Client: One tryptophan stands out at this site on ComJ, competence protein J from Pseudomonadota: it sits on a surface loop, ringed by both greasy and charged neighbours. The binder is a 70-residue minibinder. These are the two starting sequences.
Target, ComJ: MLANFLMTVLYTQITVATPPGPIPALLWTDDHVAQGFAWSPGFVSFGIPDHDGDVRVSVLRDVAFGIDAGTLWAVQTPIKVVGPGIEVGTVGYEHAVAVPPGHYNLVFEARHPEAGEVEEVAYAVRLHFIETSSPTFAILKTGEDVTAERVLSETAEIIRDRLGSG
Starting binder: MSRNENLTREERRERKERKRQEFLEFVLEVIEKFLEQGDPDGAERFLASIGQFLLKDEFDAFLELIREAR

Predicted starting complex, target first:
Amino acid sequence: MLANFLMTVLYTQITVATPPGPIPALLWTDDHVAQGFAWSPGFVSFGIPDHDGDVRVSVLRDVAFGIDAGTLWAVQTPIKVVGPGIEVGTVGYEHAVAVPPGHYNLVFEARHPEAGEVEEVAYAVRLHFIETSSPTFAILKTGEDVTAERVLSETAEIIRDRLGSG
Amino acid sequence: MSRNENLTREERRERKERKRQEFLEFVLEVIEKFLEQGDPDGAERFLASIGQFLLKDEFDAFLELIREAR
Repeated sequence: MLANFLMTVLYTQITVATPPGPIPALLWTDDHVAQGFAWSPGFVSFGIPDHDGDVRVSVLRDVAFGIDAGTLWAVQTPIKVVGPGIEVGTVGYEHAVAVPPGHYNLVFEARHPEAGEVEEVAYAVRLHFIETSSPTFAILKTGEDVTAERVLSETAEIIRDRLGSG
Repeated sequence: MSRNENLTREERRERKERKRQEFLEFVLEVIEKFLEQGDPDGAERFLASIGQFLLKDEFDAFLELIREAR
């Protein structure tokens, strides 16, 4: 386990960024909503259903990922770690996590809170880093808000690029 | 106890739609305030700062509103 912390999620998004460089803001389409993420190289935002309370976040480095009976939904994106690690966040907040440089499948897995978790926690989220020479996009399990059975749109538009023609 | 845990599927959908409408009304109010002050550049900077919480169609509609007011 690389990290475990509580996060107050704002605007129903949990983000993973790989410094260095500016963190882009991404434009979501209906396709991104249905697949549960908007992605660009070095930055991904995952959707999480509207909820009250906090989210328990665990960051894991795994050899493989498997769906089990507790998995509510799960989606996978590529991620390349080039520096000392990643930042897990939401609007205006980032939690630095050391992750070895490399190419990964990043799996966002949502679960109910574990038995014995504090009452105000709505979800347990596991971010699995699985090293691979061939990172891919996938919908591993659909859920309430992740309704697409396959990835519909890999790369999201960056807001500043849309504004830049001005 | 989380309100989402005690709600039916239809009640969760309705709550989500209400929150979304409130957010869009807030965004419009702020944009209109910038435009009333003659500051469309400020309106665009605001839109950029929260655009990641909009769908592309909504973002484009607000952007067009700002650009028509220039």
What holds them together?

Consultant: Bear in mind that the structures are computed models, and that any rise, fall or standstill in binding is likewise a computational judgement, not a measurement. In the model, the binder's Leu55 packs on that tryptophan, target Trp28. Binder helix 1 sets Arg12, Arg15, Lys16 and Lys19 against target acids Glu144, Asp50, Asp52 and Asp145. Helices 2 and 3 bring Gln52, Phe53, Phe59 and Leu63 to a largely nonpolar patch. The starting design is the first current lead.

Client: Suppose p.Arg3Tyr + p.Arg12Asn + p.Leu55Trp were introduced into the binder. What would happen to its binding?

Consultant: It would probably weaken, and by a large margin. In the current lead, loop residue Arg3 only grazes target Asp52, helix 1 Arg12 forms a salt bridge with target Glu144, and loop residue Leu55 packs on target Trp28. The variant has no clear predicted placement, so its new contacts can't be read. Asparagine is uncharged and can't replace the salt bridge, which may be part of the loss. The lead stays.

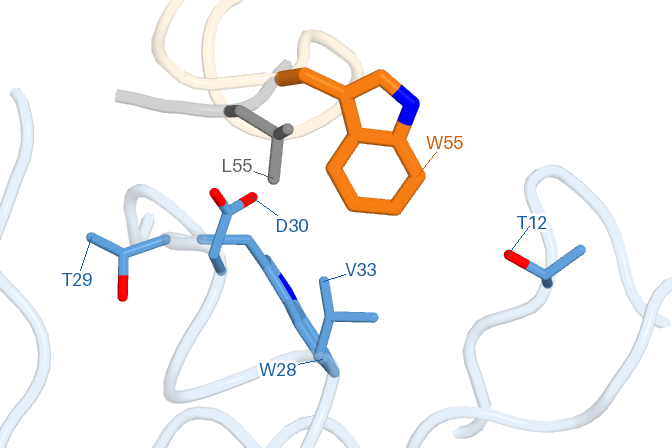
Close-up of p.Leu55Trp near target Trp28, Thr29 and Val33, with the old side chain gray, the new one orange and the target's residues blue. Dashes in these pictures mark polar contacts in a single prediction; the text counts only contacts that most of the models share.

Client: Classify the effect of p.Glu44Ala + p.Ala48Met, both on helix 2, on binding to the target.

Consultant: Decreased, by prediction. Glu44 makes only slight contact with target Leu163, and alanine makes none that lasts. Ala48 lightly touches target Ile159 and Leu163, whereas methionine packs properly on Leu163. Binder Phe59 also gains packing on target Arg162. The contacts don't explain the drop, since more is gained than lost. The lead stays.

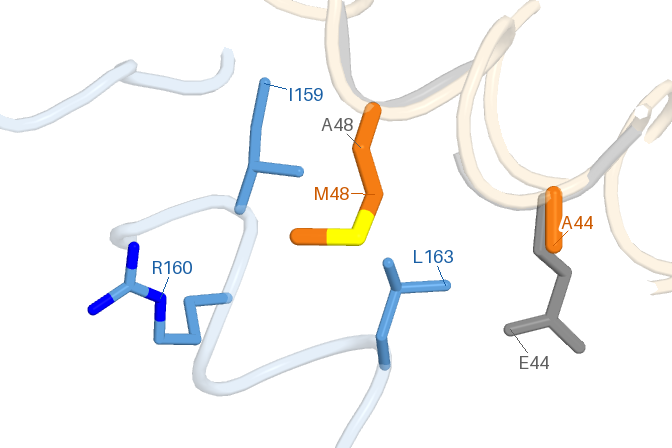
Close-up of p.Ala48Met and p.Glu44Ala near target Ile159, Arg160 and Leu163.

Client: Would you expect p.Ser2Arg + p.Arg15His + p.Gln52Tyr to destabilise the binder–target complex?

Consultant: Yes, the complex is likely destabilised, and heavily. On helix 2, Tyr52 still hydrogen-bonds to target Gln13 and packs on Gln13, Ala25 and Val91. Arg2, in the loop, just brushes target Asp52. On helix 1, however, His15 loses the salt bridges to Asp50 and Asp52, and the contacts of Arg12, Lys16 and Lys19 with target acids go too. Histidine is mostly uncharged at neutral pH, so a weaker pull on those acids is a plausible cause. The lead is unchanged.

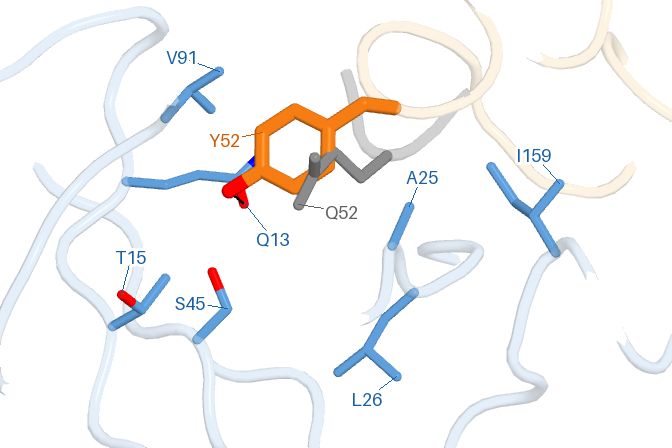
Close-up of p.Gln52Tyr near target Gln13, Ala25 and Val91.

Client: With p.Asn4Gly + p.Arg12Leu + p.Glu44Tyr, does binding to the target go down?

Consultant: Yes, it is expected to go down. Loop residue Asn4 packs on target His51, and glycine, with no side chain, does not. Leu12 can't keep the salt bridge to target Glu144, and the salt bridges of binder Arg15 and Lys16 vanish as well. Tyr44 touches target Leu163 as lightly as glutamate did. Lost charge pairing probably matters, though the three changes can't be separated. The lead stands.

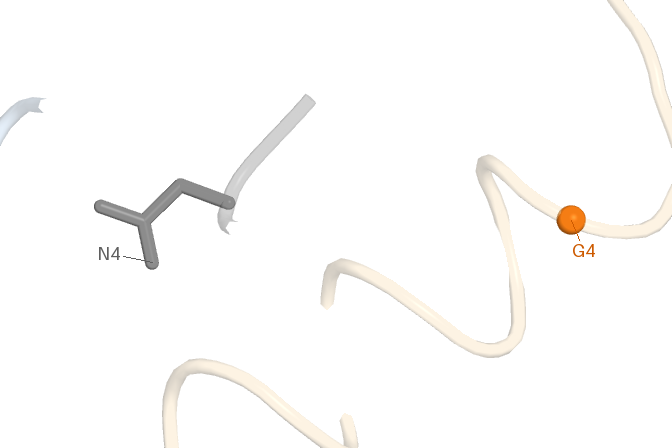
Close-up of p.Asn4Gly, with the old binder laid onto the new pose and no target residue close enough to be drawn.

Client: Quick sanity check on p.Arg12Glu + p.Phe53Tyr + p.Leu55Ser: gain, loss, or wash?

Consultant: Loss, and a large one by prediction. In the lead, Arg12 pairs with target Glu144, helix 2 Phe53 packs on target Tyr11, Gln13 and Val91, and Leu55 packs on Trp28. No clear pose emerges for the variant, so the fate of each contact is unknown. Glu12 would put a negative charge where the lead meets an acid, a likely handicap. None of this is carried forward.

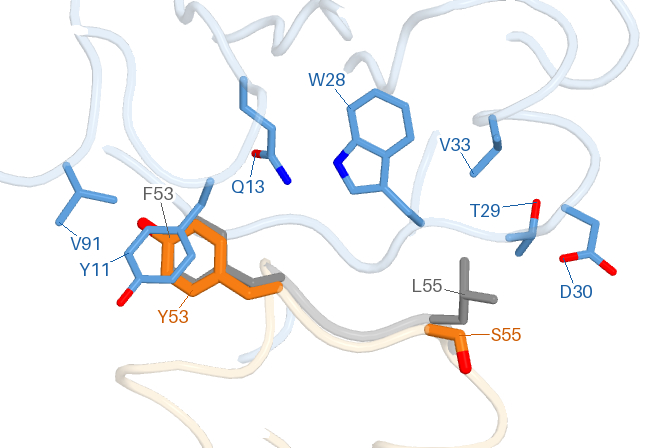
Close-up of p.Phe53Tyr and p.Leu55Ser near target Tyr11, Gln13, Trp28 and Val91.

Client: Suppose the binder carries p.Gln52Asn + p.Leu63Lys. What happens to its binding?

Consultant: It would probably weaken greatly. Gln52's backbone hydrogen-bonds to target Gln13 while the residue packs on Ala25; Leu63, on helix 3, packs on target Leu163. The variant's placement is uncertain, so neither replacement can be assessed directly. A charged lysine is a poor match for a leucine, which may contribute. The lead holds.

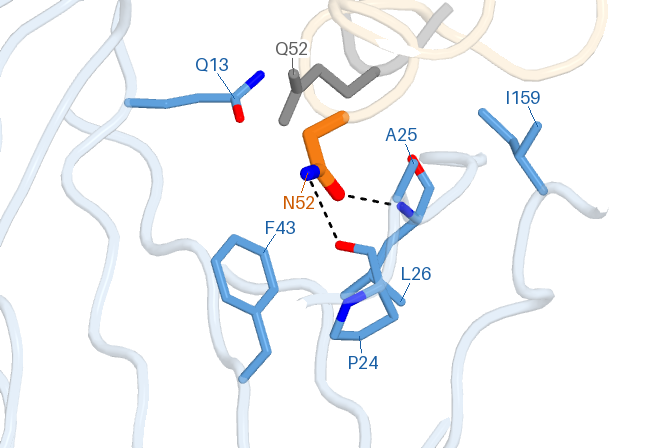
Close-up of p.Gln52Asn near target Gln13, Ala25 and Ile159.

Client: Classify p.Gly51Tyr + p.Gln52Trp: is binding to the target increased, decreased, or unchanged?

Consultant: Decreased, strongly, according to the prediction. Gly51 lies on helix 2 just short of target Leu26, Leu27 and Ile159, making only slight contact, and Gln52 beside it holds Gln13 and Ala25. Again the model commits to no placement. Two large aromatic side chains may simply be too bulky for so close a fit. The lead remains.

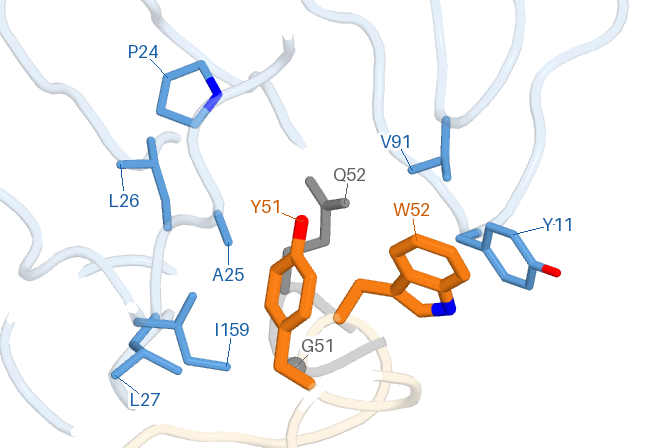
Close-up of p.Gln52Trp and p.Gly51Tyr near target Ala25, Leu26, Leu27 and Ile159.

Client: Would p.Arg15Tyr + p.Phe53Gln + p.Leu63Val destabilise the complex?

Consultant: Yes, severe destabilisation is likely. The lead has Arg15 bridging to target Asp50 and Asp52, Phe53 packing on Tyr11, Gln13 and Val91, and Leu63 packing on Leu163. The variant's pose is too unsure to show what replaces them. Tyrosine carries no positive charge and glutamine is polar, so both could cost binding, but their shares are unknown. The lead is kept.

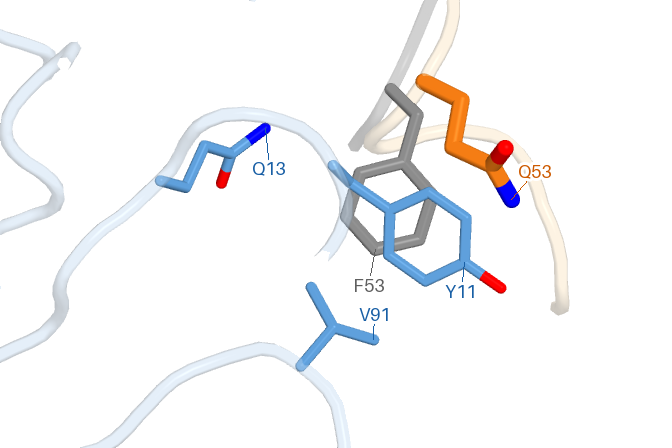
Close-up of p.Phe53Gln near target Tyr11, Gln13 and Val91.

Client: After p.Lys19Gln + p.Gln52Asp, is binding to the target going down?

Consultant: Yes, far down in the prediction. Asp52 keeps both the backbone hydrogen bond to target Gln13 and the packing on Ala25. On helix 1, Lys19 packs on target Asp50 and forms a salt bridge with it, while Gln19 only skims it. Binder Arg15 also loses its salt bridge to target Asp52, and Phe23 its packing on Tyr11. Uncharged glutamine can't form a salt bridge, a likely part of the fall. The lead stays put.

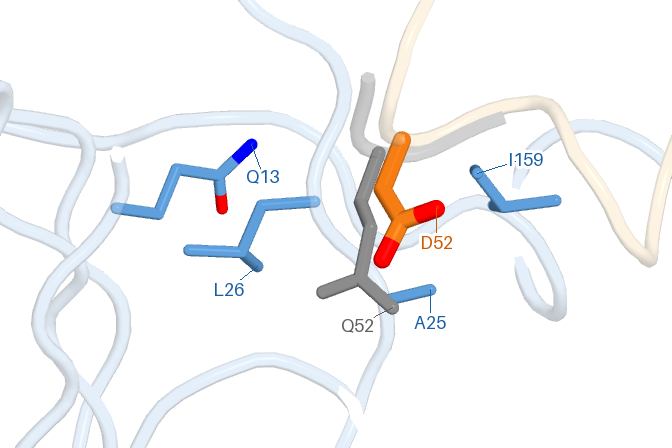
Close-up of p.Gln52Asp near target Gln13, Ala25 and Ile159.

Client: p.Asn4His + p.Phe53Asp: gain, loss, or wash?

Consultant: A predicted loss. His4 has no lasting contact, where Asn4 packs on target His51. Asp53 still packs on target Tyr11 but gives up Gln13 and Val91. Contacts from Arg15, Lys16 and Lys19 to target acids also disappear, though Phe59 gains packing on Arg162. A small charged side chain probably suits this nonpolar spot less well than phenylalanine. The lead survives.

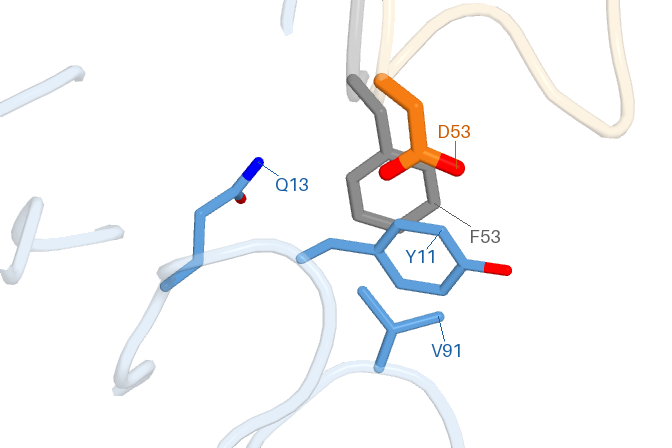
Close-up of p.Phe53Asp near target Tyr11, Gln13 and Val91.

Client: Suppose p.Gly51Ile + p.Asp60Ser + p.Arg67Trp were made together. What would binding do?

Consultant: It would probably weaken, by a wide margin. In the lead, Gly51 sits lightly against target Leu26, Leu27 and Ile159. On helix 3, Asp60 forms a salt bridge with target Arg162, and Arg67 slightly touches Leu163 and Gly166. The variant gives no dependable pose. Neutral serine can't make Asp60's salt bridge, one possible reason among three changes. The lead is the same.

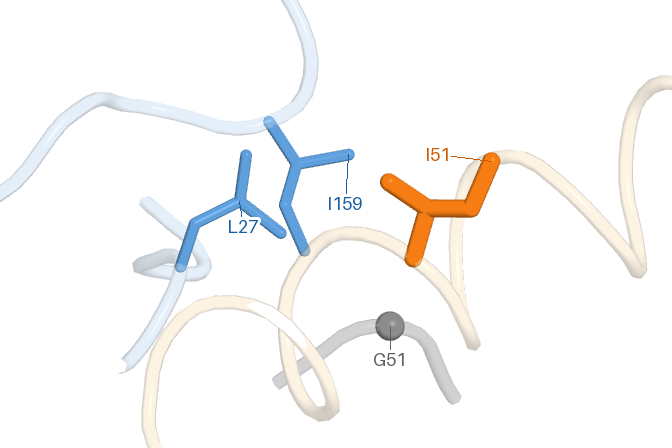
Close-up of p.Gly51Ile, laid onto the earlier design's pose, near target Leu27 and Ile159.

Client: How would you classify p.Met1Ser + p.Lys56Glu: binding increased, decreased, or unchanged?

Consultant: Increased, by prediction. Residue 1 has no steady target contact before or after. On helix 3, Lys56 pairs with target Glu157 but sits near the like-charged Arg162. Glu56 reverses this, pairing with Arg162 and lying near Glu157. It keeps its backbone hydrogen bond with Trp28 and packs on Leu27, Thr29 and Arg162. Phe59 now packs on Arg162 too, and Arg67 reaches Gly166. Better charge pairing with Arg162 is the likelier reason, though the changes aren't isolated. Both carry forward into a new current lead.

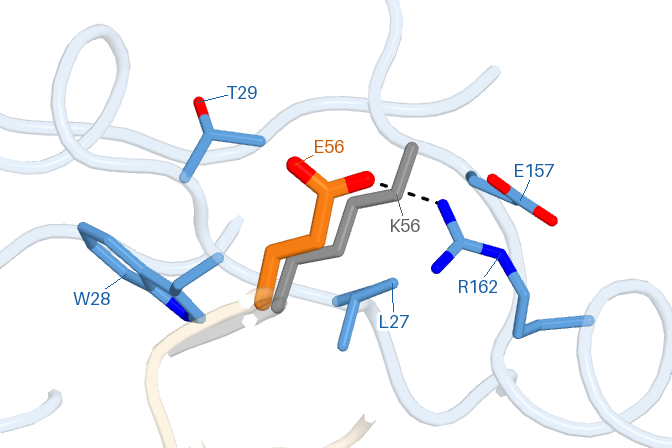
Close-up of p.Lys56Glu near target Trp28, Thr29, Glu157 and Arg162.

Client: Would you expect p.Ala48Lys + p.Glu56Gly, on that lead, to destabilise the complex?

Consultant: Yes, it is likely to be strongly destabilised. Ala48 only lightly touches target Ile159 and Leu163, while Glu56 holds Arg162, Trp28, Leu27 and Thr29. The variant's pose is unclear. Glycine has no side chain to pair with Arg162, which may explain some of the loss. The lead keeps Ala48 and Glu56.

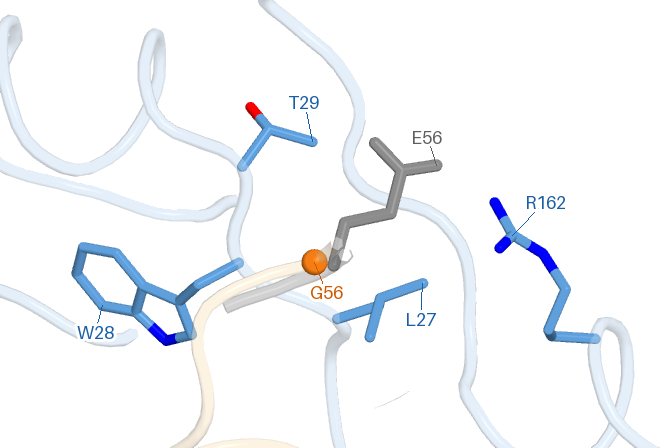
Close-up of p.Glu56Gly, laid onto the earlier design's pose, near target Leu27, Trp28, Thr29 and Arg162.

Client: And p.Arg3Asp + p.Glu56Arg + p.Phe59Leu: does binding go down?

Consultant: Yes, a steep drop is predicted. In the current lead, Arg3 forms a salt bridge with target Asp52, Glu56 pairs with Arg162, and Phe59 packs on Leu27, Ile159, Arg162 and Leu163. No trustworthy pose shows what follows. Changes 3 and 56 both reverse a charge that is paired in the lead, so repulsion is a reasonable suspect. The lead is untouched.

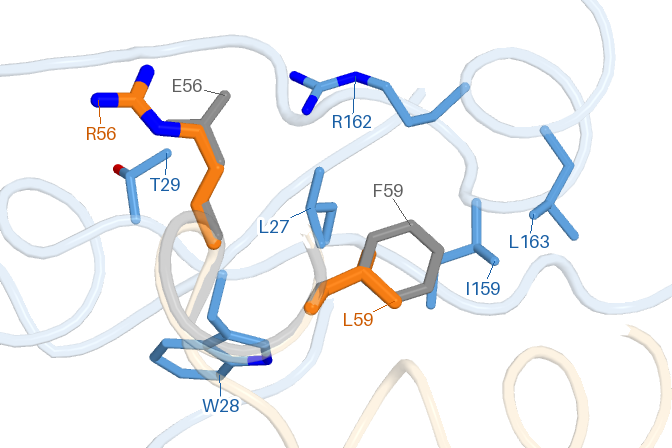
Close-up of p.Glu56Arg and p.Phe59Leu, laid onto the earlier design's pose, near target Trp28, Ile159, Arg162 and Leu163.

Client: Sanity check on p.Asn4Tyr + p.Ala48Glu: gain, loss, or wash?

Consultant: Gain, in the prediction. Asn4 packs on target His51 and hydrogen-bonds to the backbone of Asp52; Tyr4 gives up that bond but packs on Asp50 and His51. Glu48 forms a salt bridge with target Arg160 and packs on Leu163, where Ala48 hardly reached. Binder Glu44 now packs on Leu163 as well. The new opposite-charge pair plausibly helps, but Tyr4's share is unknown. Both changes join the current lead.

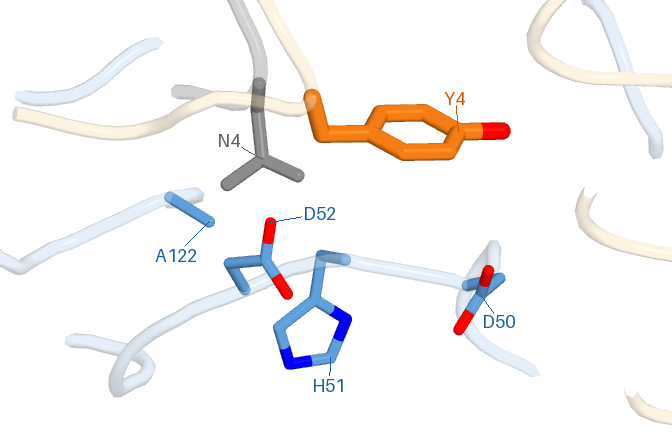
Close-up of p.Asn4Tyr near target Asp50, His51, Asp52 and Ala122.

Client: Suppose p.Glu5Asp + p.Lys19Arg + p.Leu55Ile were added to it. What would happen?

Consultant: Binding would likely improve. Asp5, in the loop, makes only glancing contacts, as Glu5 does. Arg19 keeps the salt bridge to target Asp50, adds one to Asp52, and its side chain hydrogen-bonds to the backbone of His51. Ile55 packs on Thr29 instead of Trp28. Arg3, Arg15 and Lys16 gain contacts as well. Arg19's extra charge pairing is the most plausible contributor, though nothing isolates it. All three changes carry forward.

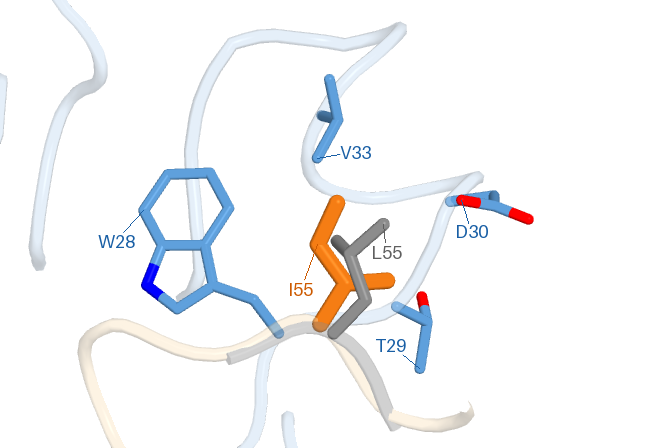
Close-up of p.Leu55Ile near target Trp28, Thr29, Asp30 and Val33.

Client: Which design is best overall, then?

Consultant: This last lead, predicted to be far better than the start. It carries p.Met1Ser + p.Asn4Tyr + p.Glu5Asp + p.Lys19Arg + p.Ala48Glu + p.Leu55Ile + p.Lys56Glu.
Final binder: SSRYDNLTREERRERKERRRQEFLEFVLEVIEKFLEQGDPDGAERFLESIGQFLIEDEFDAFLELIREAR

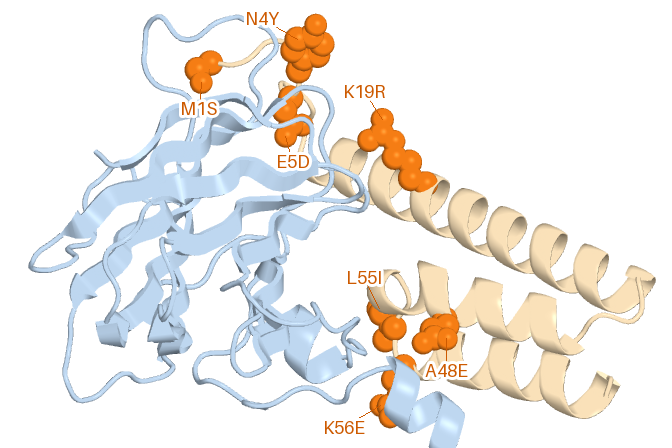
The whole final complex, with the target pale blue, the binder pale orange and the side chains that differ from the start as orange spheres.

Client: What does this target want from a binder?

Consultant: The predictions favor a positively charged helix 1 facing target Asp50, Asp52, Glu144 and Asp145. Every variant that removes the charge at 12, 15 or 19 falls, while arginine at 19 appears in a gain. Helix 3 needs the opposite: acids at 56 and 60 to meet Arg162. Glutamate at 48 suits Arg160, whereas methionine and lysine there appear in losses.

For the nonpolar patch, keep phenylalanine at 53 and 59 and leucine at 63. Keep glutamine at 52 and glycine at 51, where every replacement tried loses. At 55, leucine and isoleucine fare better than tryptophan or serine; at 4, tyrosine fares better than glycine or histidine.

Avoid neutral or acidic residues in the helix 1 row, a basic residue at 56, and bulk at 51. Since every variant combines changes, these are leanings for single positions, not proofs, and whether the final design really binds is still unknown.